# Designing a nanobody against bacterial phosphoglycerate mutase

The target is a bacterial 2,3-diphosphoglycerate-dependent phosphoglycerate mutase: MKIYLIRHGESQSNYDKKQGNNYFCGQLDVPLTEKGTRDAQFLQSYFDKHRVQQIYLSDLQRTRQTYNAIFDKDIPAETTALLRERSLGIFEGLHVEDVEQQSEYTHFFNDDNYREFRHSFTQKAPEGESYEDVLARVQHFFEQEVDKSLDSIAIVAHQVVIRCIFVYLGYETKAQVIDKKIENCKPYYVEL

Starting nanobody, numbered sequentially rather than by an antibody scheme: EVQLVESGGGLVQAGGSLRLSCAASGRTSGIYWMGWFRQAPGKERTFVARIDWSSGITYYADSVKGRFTISRDNAKNTVYLQMNSLKPEDTAIYYCAAFAITESGSIKTYWGQGTQVTVSS

Predicted starting complex, target first:
Amino acid sequence: MKIYLIRHGESQSNYDKKQGNNYFCGQLDVPLTEKGTRDAQFLQSYFDKHRVQQIYLSDLQRTRQTYNAIFDKDIPAETTALLRERSLGIFEGLHVEDVEQQSEYTHFFNDDNYREFRHSFTQKAPEGESYEDVLARVQHFFEQEVDKSLDSIAIVAHQVVIRCIFVYLGYETKAQVIDKKIENCKPYYVEL
Amino acid sequence: EVQLVESGGGLVQAGGSLRLSCAASGRTSGIYWMGWFRQAPGKERTFVARIDWSSGITYYADSVKGRFTISRDNAKNTVYLQMNSLKPEDTAIYYCAAFAITESGSIKTYWGQGTQVTVSS
């Protein structure tokens, strides 16, 4: 099975971080920027040449907007919460500096072994997810939701989800994948 | 573009209760969540509670969980904080906050002026 992995286009939170407005995004339902939408539209010609039989996407707004910009409506598509970005729980929509100053959370920012909890397979924000939690729902998605009779599919998702797909399919180790940059609107090709 | 006005602060004995209100006005259509932060004397402002505007899902800091309840009235663009079993360490200025997208697509936190809560032993 041919699999095309696409991280959503530039979101408002991606842009805001570049401008010094650094808040935890996670599953916060932020939209694409205009640039993010235009970048996604440039993938139309790529997927005209690499037509897929089924599309799976996260149910978050930014992945739906990316899907709408890339693909024809005549290709079957399914949204699922299993492909949502890693939940950051209580921290979602809070500024990083505000969380760092709260004494009950300072330990998340002093972890020298994994730099920050954001790069750890085991740590998670209160009411949030670790990478291991995301990997588990990626496994469930592939085992229970993917039609394995298909020859080609596309998955429109998020950075941590795509990293976990690389781990699940055996393309990356857990140790290596945390350093793998997943670019917005870049097709990654893998095989199941 | 969003204006926030808190009310309901005051002086209360330890073990007592208070209810804070925060009314949002102006451009309220893009609110992702409303919530409360607090700032004790000489300390930084810290998260207390929030409610996601569309879903109604609530989040609490561990220090207030089980004692404080956040709720909303979407028709009035108002959020409430019911504070029970108050302790002297809950003494702070309580700020209402709204996290919202503007018409231009910027996302910002809007702050109220704050309301004092004082818990005496």

Every structure and outcome here is a computed prediction, and none is a laboratory measurement.

## The binder's CDR loops

Problem: The starting design, which serves as the parent sequence, has no reliable placement on the target, so its residues have no known partners. What does changing phenylalanine 99 to leucine in CDR3 do?

Solution: The variant ranks lower. It too is unplaced, so no contact explains the cost of removing the ring.

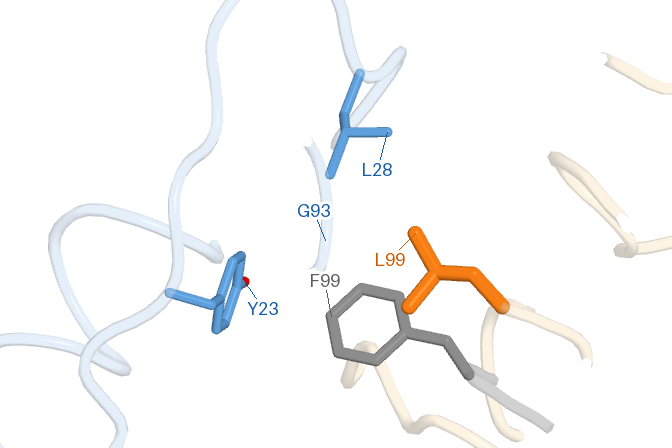
Phenylalanine 99 to leucine near target Tyr23, Leu28 and Gly93, with the old side chain gray, the new one orange and target residues blue. The close-ups each come from a single predicted structure, whose polar contacts are dashed; the description keeps to bonds found in a majority of the models.

Problem: What about phenylalanine 99 to histidine together with isoleucine 101 to valine, both in CDR3?

Solution: The pair is predicted to impair binding. Histidine is more polar and valine smaller, but the placement stays uncertain and neither can be singled out.

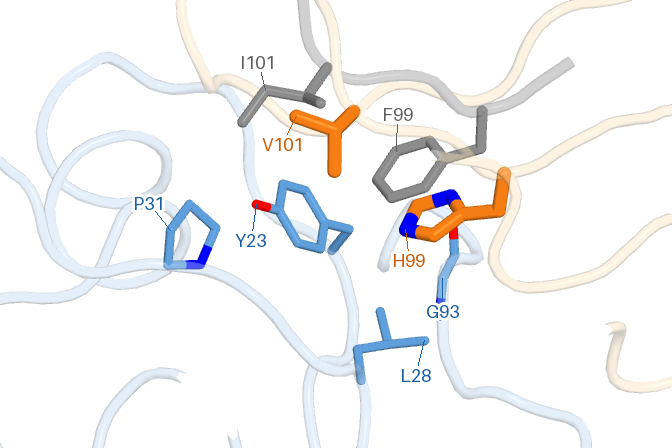
Phenylalanine 99 to histidine and isoleucine 101 to valine, with target Tyr23, Leu28, Pro31 and Gly93.

Problem: Threonine 109 to leucine trades a CDR3 hydroxyl for hydrophobic bulk. Does it matter?

Solution: The ranking hardly moves, and no clear binding mode emerges. The parent sequence stays.

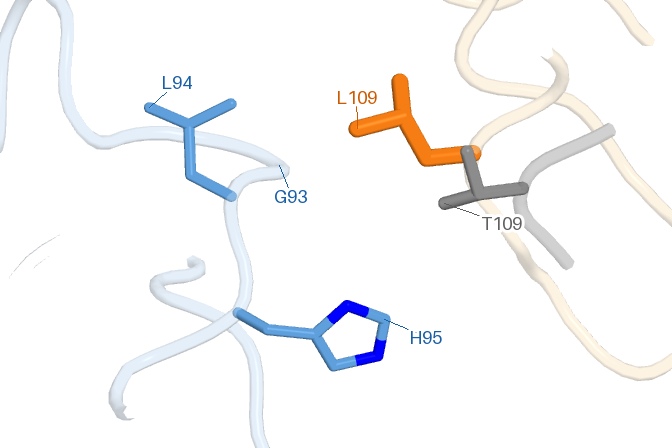
Threonine 109 to leucine, with target Gly93, Leu94 and His95.

Problem: How does the binder respond to tyrosine 32 to glycine in CDR1 plus arginine 50 to glycine in CDR2?

Solution: It underperforms in silico and remains unplaced. Losing large side chains may remove useful surface or loosen the loops, though either substitution could be responsible.

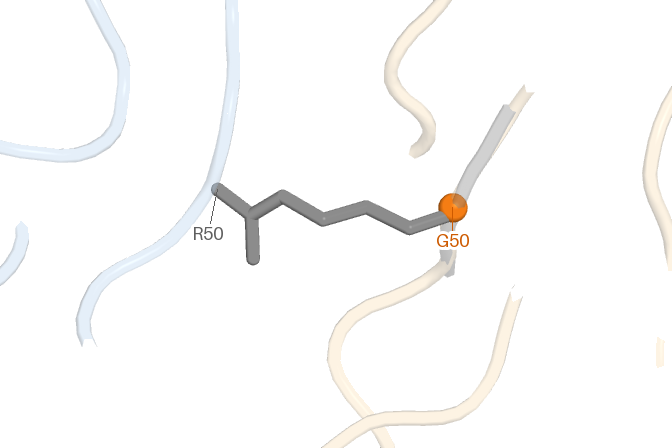
Arginine 50 to glycine, with the parent overlaid on the variant's pose and no target residue near enough to draw.

Problem: What follows from tyrosine 59 to histidine, a smaller ring in CDR2?

Solution: This variant is predicted to bind worse. With its position on the target still uncertain, contacts offer no reason.

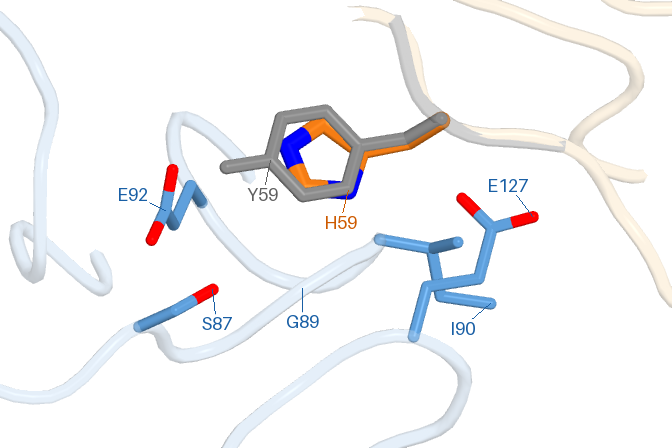
Tyrosine 59 to histidine, with the parent overlaid on the variant's pose beside target Ser87, Gly89, Ile90, Glu92 and Glu127.

## CDR3 and the surrounding aromatics

Problem: Two neighbouring CDR3 residues have no defined partners. What happens with isoleucine 107 to tyrosine and lysine 108 to arginine?

Solution: The variant ranks higher, takes up a credible pose and becomes the parent sequence. Binder Tyr107 nestles against target Gln12, Tyr23, Val30 and Pro31, while its backbone hydrogen-bonds to Asp16 and Asn21. Binder Arg108 only grazes Asn21. A broad ring plausibly anchors the loop on this partly hydrophobic patch, but the substitutions arrive together and share the credit.

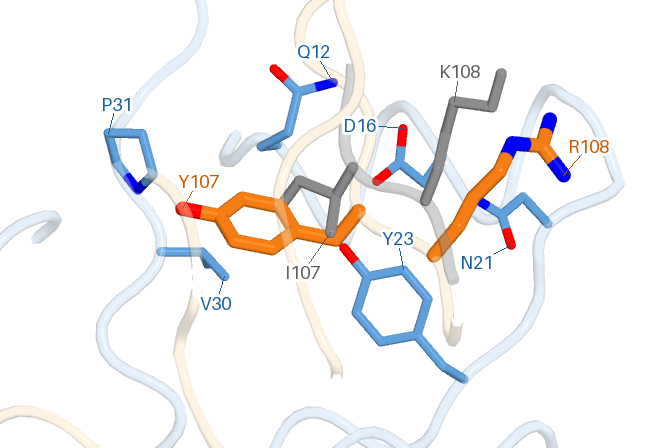
Isoleucine 107 to tyrosine and lysine 108 to arginine, with target Gln12, Asp16, Asn21, Tyr23, Val30 and Pro31.

Problem: Binder Tyr59 now rests against target Glu127. What is the effect of tyrosine 59 to isoleucine?

Solution: Predicted binding weakens. Ile59 leans on target Ile90 instead, and binder Trp33 and Thr109 lose their hydrogen bonds to the backbone of target Glu92 and Gly93, respectively. Since histidine also ranks lower here, tyrosine's longer reach may help seat the binder.

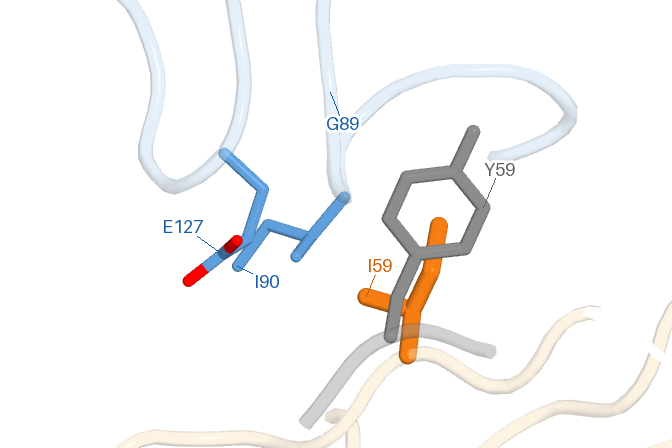
Tyrosine 59 to isoleucine, with target Gly89, Ile90 and Glu127.

Problem: In CDR3, Ser106 hydrogen-bonds to target Asp16. How does serine 106 to histidine fare?

Solution: It ranks far lower, and the binder no longer has a dependable placement. A small hydroxyl suits the aspartate, whereas a ring probably crowds the spot beside binder Tyr107.

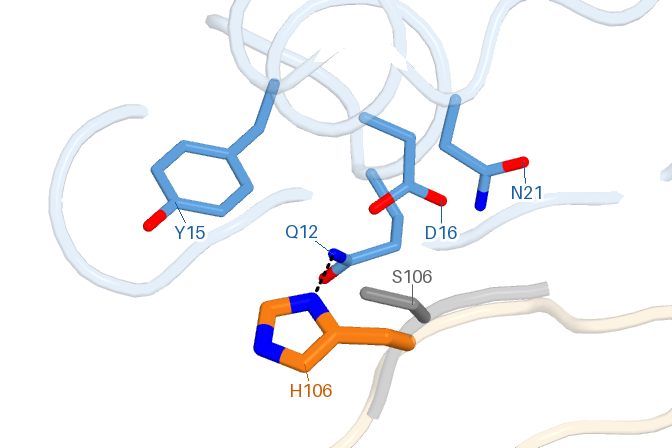
Serine 106 to histidine, with target Gln12, Tyr15, Asp16 and Asn21.

Problem: Next door, the backbone of Gly105 hydrogen-bonds to target Gln12. What does glycine 105 to asparagine change?

Solution: The variant ranks level with the parent sequence and is not adopted. Asn105 makes the same bond, which presumably survives because it needs no side chain.

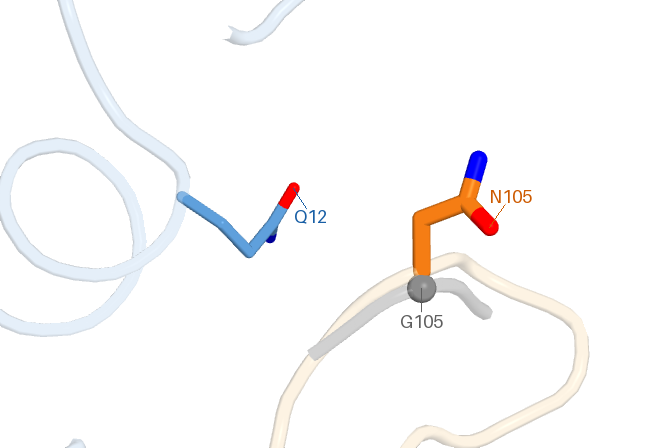
Glycine 105 to asparagine, with target Gln12.

Problem: Tyr32 in CDR1 lies against target Leu28 and Asp29 and hydrogen-bonds to the Asp29 backbone. What comes of tyrosine 32 to tryptophan?

Solution: The variant is predicted to bind much worse, and its pose becomes uncertain. Tryptophan lacks the hydroxyl and is wider, so it may both forfeit the bond and fit poorly against this target loop.

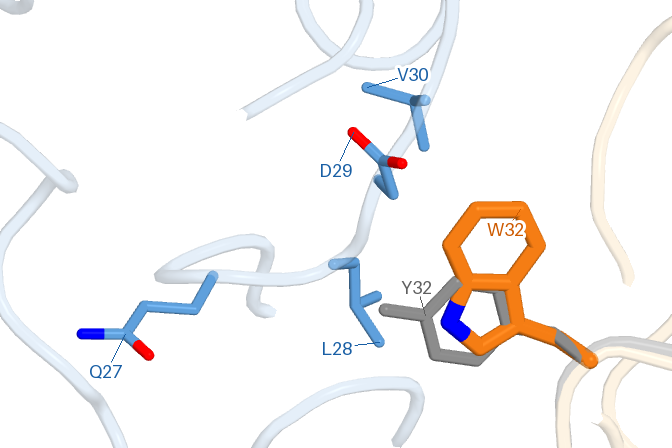
Tyrosine 32 to tryptophan, with target Gln27, Leu28, Asp29 and Val30.

Problem: Binder Phe99 spans target Tyr23, Leu28 and Gly93. How does phenylalanine 99 to valine compare?

Solution: It underperforms in silico. Val99 reaches only Gly93, and nearby contacts shift. Binder Tyr32 leaves target Asp29 to hydrogen-bond with Glu92, and Trp33 loses its packing against Gly93. Binder Arg50 gains a bond to the Gly89 backbone and Tyr107 meets Leu28, but these apparently cannot replace a ring that bridges separate target loops.

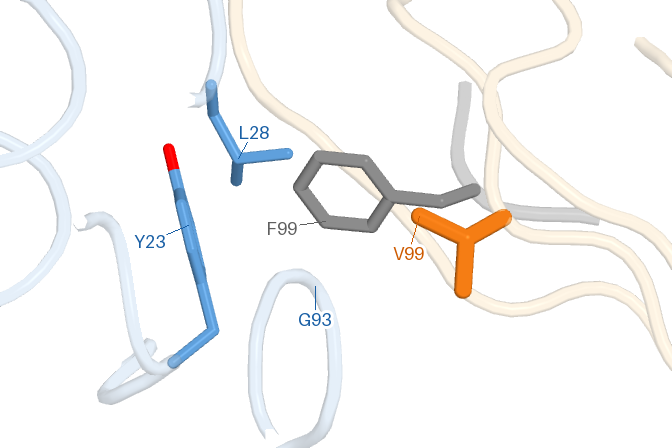
Phenylalanine 99 to valine, with target Tyr23, Leu28 and Gly93.

## CDR2 and the target loop around Glu92

Problem: Binder Arg50 forms a salt bridge with target Glu92 and hydrogen-bonds to its backbone. What does arginine 50 to lysine do?

Solution: The variant ranks far higher and is the new parent sequence. The salt bridge goes, but Lys50 hydrogen-bonds to the backbone of target Ile90 and Glu92 and lies against Leu94. Binder Trp33 moves its backbone-directed bond from Glu92 to Gly93. In the framework, Phe47 takes over from Phe37 against target Leu94 and gains a main-chain bond to Gln102, while binder Tyr32 gives up packing against Asp29. Lysine's compact charged tip probably fits among the loop's carbonyls better than arginine's broad one.

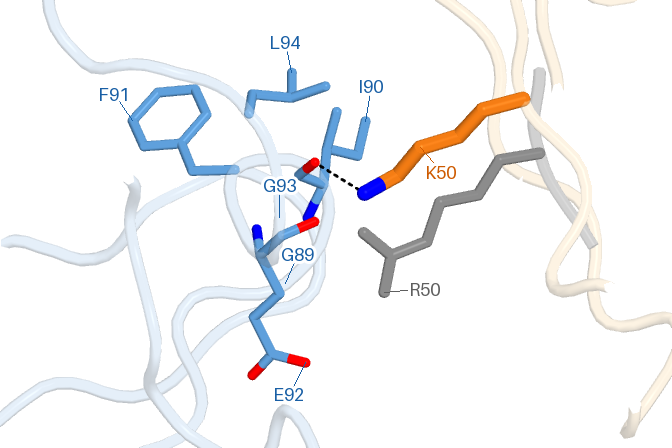
Arginine 50 to lysine, with target Gly89, Ile90, Phe91, Glu92, Gly93 and Leu94.

Problem: With Lys50 engaging target Ile90, Glu92 and Leu94, what about lysine 50 to histidine?

Solution: A large drop in binding is predicted. His50 merely brushes those residues and makes no hydrogen bonds to them. Shorter and mostly uncharged, it seems unable to serve the backbone carbonyls.

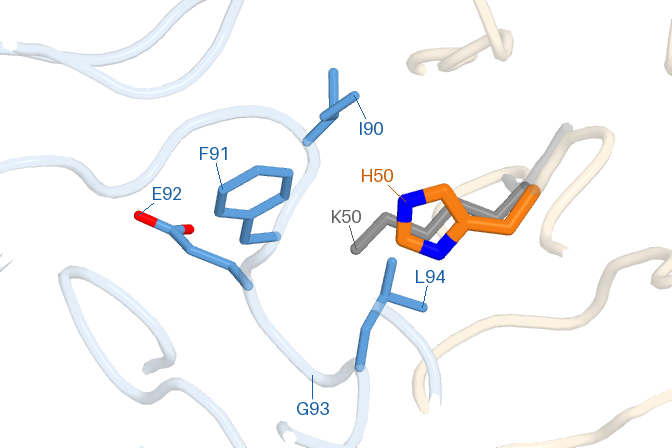
Lysine 50 to histidine, with target Ile90, Phe91, Glu92, Gly93 and Leu94.

## CDR3 and CDR1

Problem: Binder Phe99 still touches target Tyr23, Leu28 and Gly93. How does phenylalanine 99 to leucine behave in this parent sequence?

Solution: It ranks far lower and loses its defined placement. Together with the valine result, this suggests that the site needs the size and flat face of phenylalanine as well as its hydrophobicity.

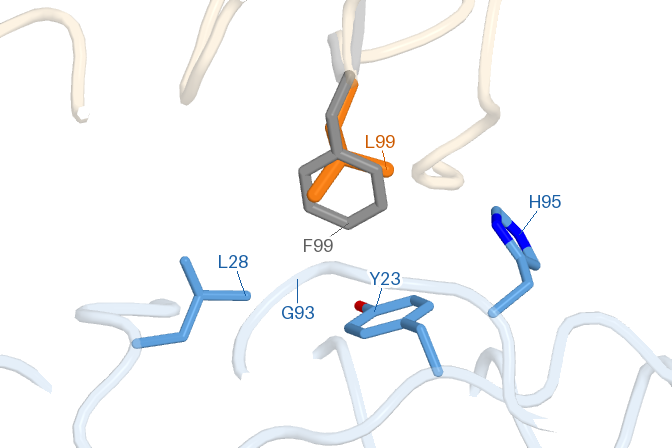
Phenylalanine 99 to leucine, with target Tyr23, Leu28, Gly93 and His95.

Problem: Ile101 in CDR3 makes no lasting contact with the target. Does isoleucine 101 to arginine make a difference?

Solution: The substitution is predicted to improve binding and is carried forward. Arg101 only skims target Gln12 and Pro31, so contacts hardly explain the gain. A charged side chain may simply suit this edge of the interface better than a hydrophobic one.

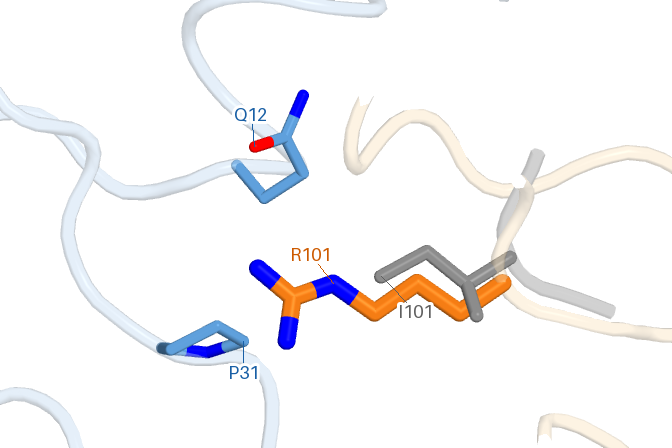
Isoleucine 101 to arginine, with target Gln12 and Pro31.

Problem: Trp33 in CDR1 covers target Gly93 and Leu94 and hydrogen-bonds to the Gly93 backbone. What results from tryptophan 33 to asparagine?

Solution: The ranking is essentially unchanged, and the parent sequence keeps Trp33. Asn33 makes only glancing contact with target Glu92 and Gly93. Binder Tyr59, Phe99 and Trp111 pick up target Gly89, His95 and Asp98, respectively, while binder Glu44 leaves Gln101 and Tyr107 leaves Pro31. This resettling may offset the missing ring.

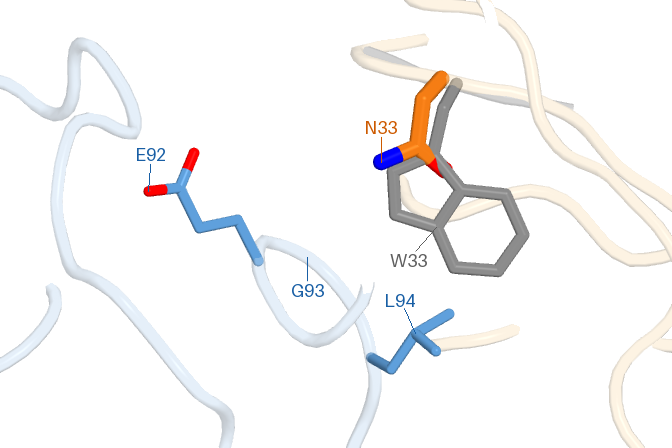
Tryptophan 33 to asparagine, with target Glu92, Gly93 and Leu94.

Problem: Binder Tyr107 sits among target Gln12, Tyr23, Val30 and Pro31, its backbone bonded to Asp16 and Asn21. What does tyrosine 107 to phenylalanine reveal?

Solution: The two perform about equally in silico, so tyrosine stays. Phe107 keeps all those contacts, and binder Tyr59 adds one with target Gly89. The hydroxyl appears dispensable.

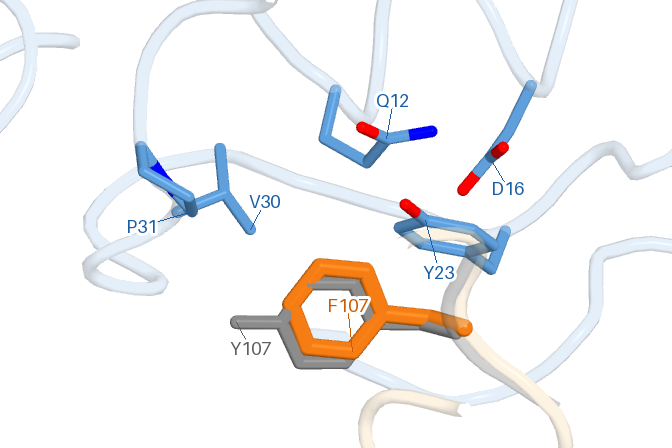
Tyrosine 107 to phenylalanine, with target Gln12, Asp16, Tyr23, Val30 and Pro31.

Problem: Binder Arg101 lightly touches target Gln12 and Pro31, and Ser106 hydrogen-bonds to Asp16. What happens with arginine 101 to lysine plus serine 106 to glycine?

Solution: The variant ranks lower. Lys101 just grazes Pro31, and Gly106 brushes Gln12 and Asp16 without the hydrogen bond. Binder Tyr107 slips off Pro31, although Tyr59 gains target Gly89 and Phe99 gains His95. The missing serine hydroxyl is a plausible cause, but the lysine may contribute.

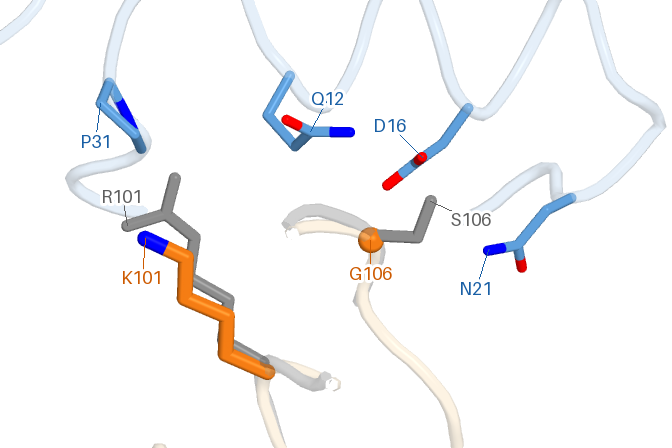
Serine 106 to glycine and arginine 101 to lysine, with target Gln12, Asp16, Asn21 and Pro31.

## The resulting interface

The best design combines arginine 50 to lysine, isoleucine 101 to arginine, isoleucine 107 to tyrosine and lysine 108 to arginine. It ranks far above the start and has a confidently predicted interface.

Its sequence is: EVQLVESGGGLVQAGGSLRLSCAASGRTSGIYWMGWFRQAPGKERTFVAKIDWSSGITYYADSVKGRFTISRDNAKNTVYLQMNSLKPEDTAIYYCAAFARTESGSYRTYWGQGTQVTVSS

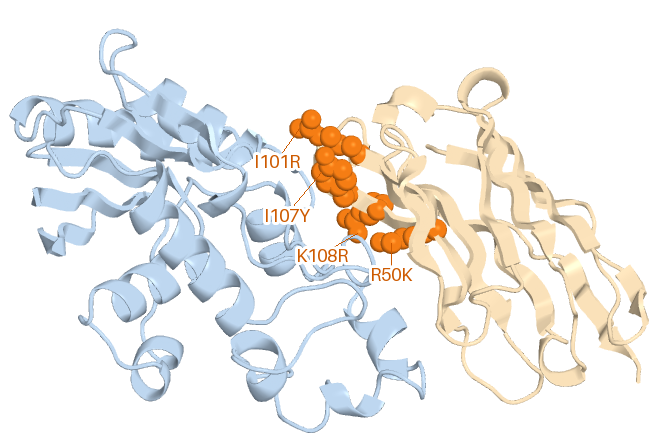
The whole final complex, with the target pale blue, the binder pale orange and side chains that differ from the start as orange spheres.

## What this target wants from a binder

The predictions favor well-fitted aromatic rings. Binder Phe99 bridges target Tyr23, Leu28 and Gly93. Tyrosine or phenylalanine at 107 covers the patch around Tyr23, Val30 and Pro31. Binder Tyr32 meets Leu28 and the Asp29 backbone, and Tyr59 rests against Ile90.

Among polar contacts, they favor lysine at 50 for the backbone of target Ile90 and Glu92, even at the cost of a salt bridge, and serine at 106 for Asp16. Arginine is preferred to isoleucine at 101, for unclear reasons. Positions 33 and 105 each tolerate asparagine.

The framework also takes part, though no variant tests it: binder Phe47 lies against target Ile90 and Leu94, Lys65 pairs with Glu127, and Asp62 sits close to the like-charged Glu104.

The predictions disfavor smaller side chains at 99 or 59, tryptophan at 32, and histidine at 50 or 106.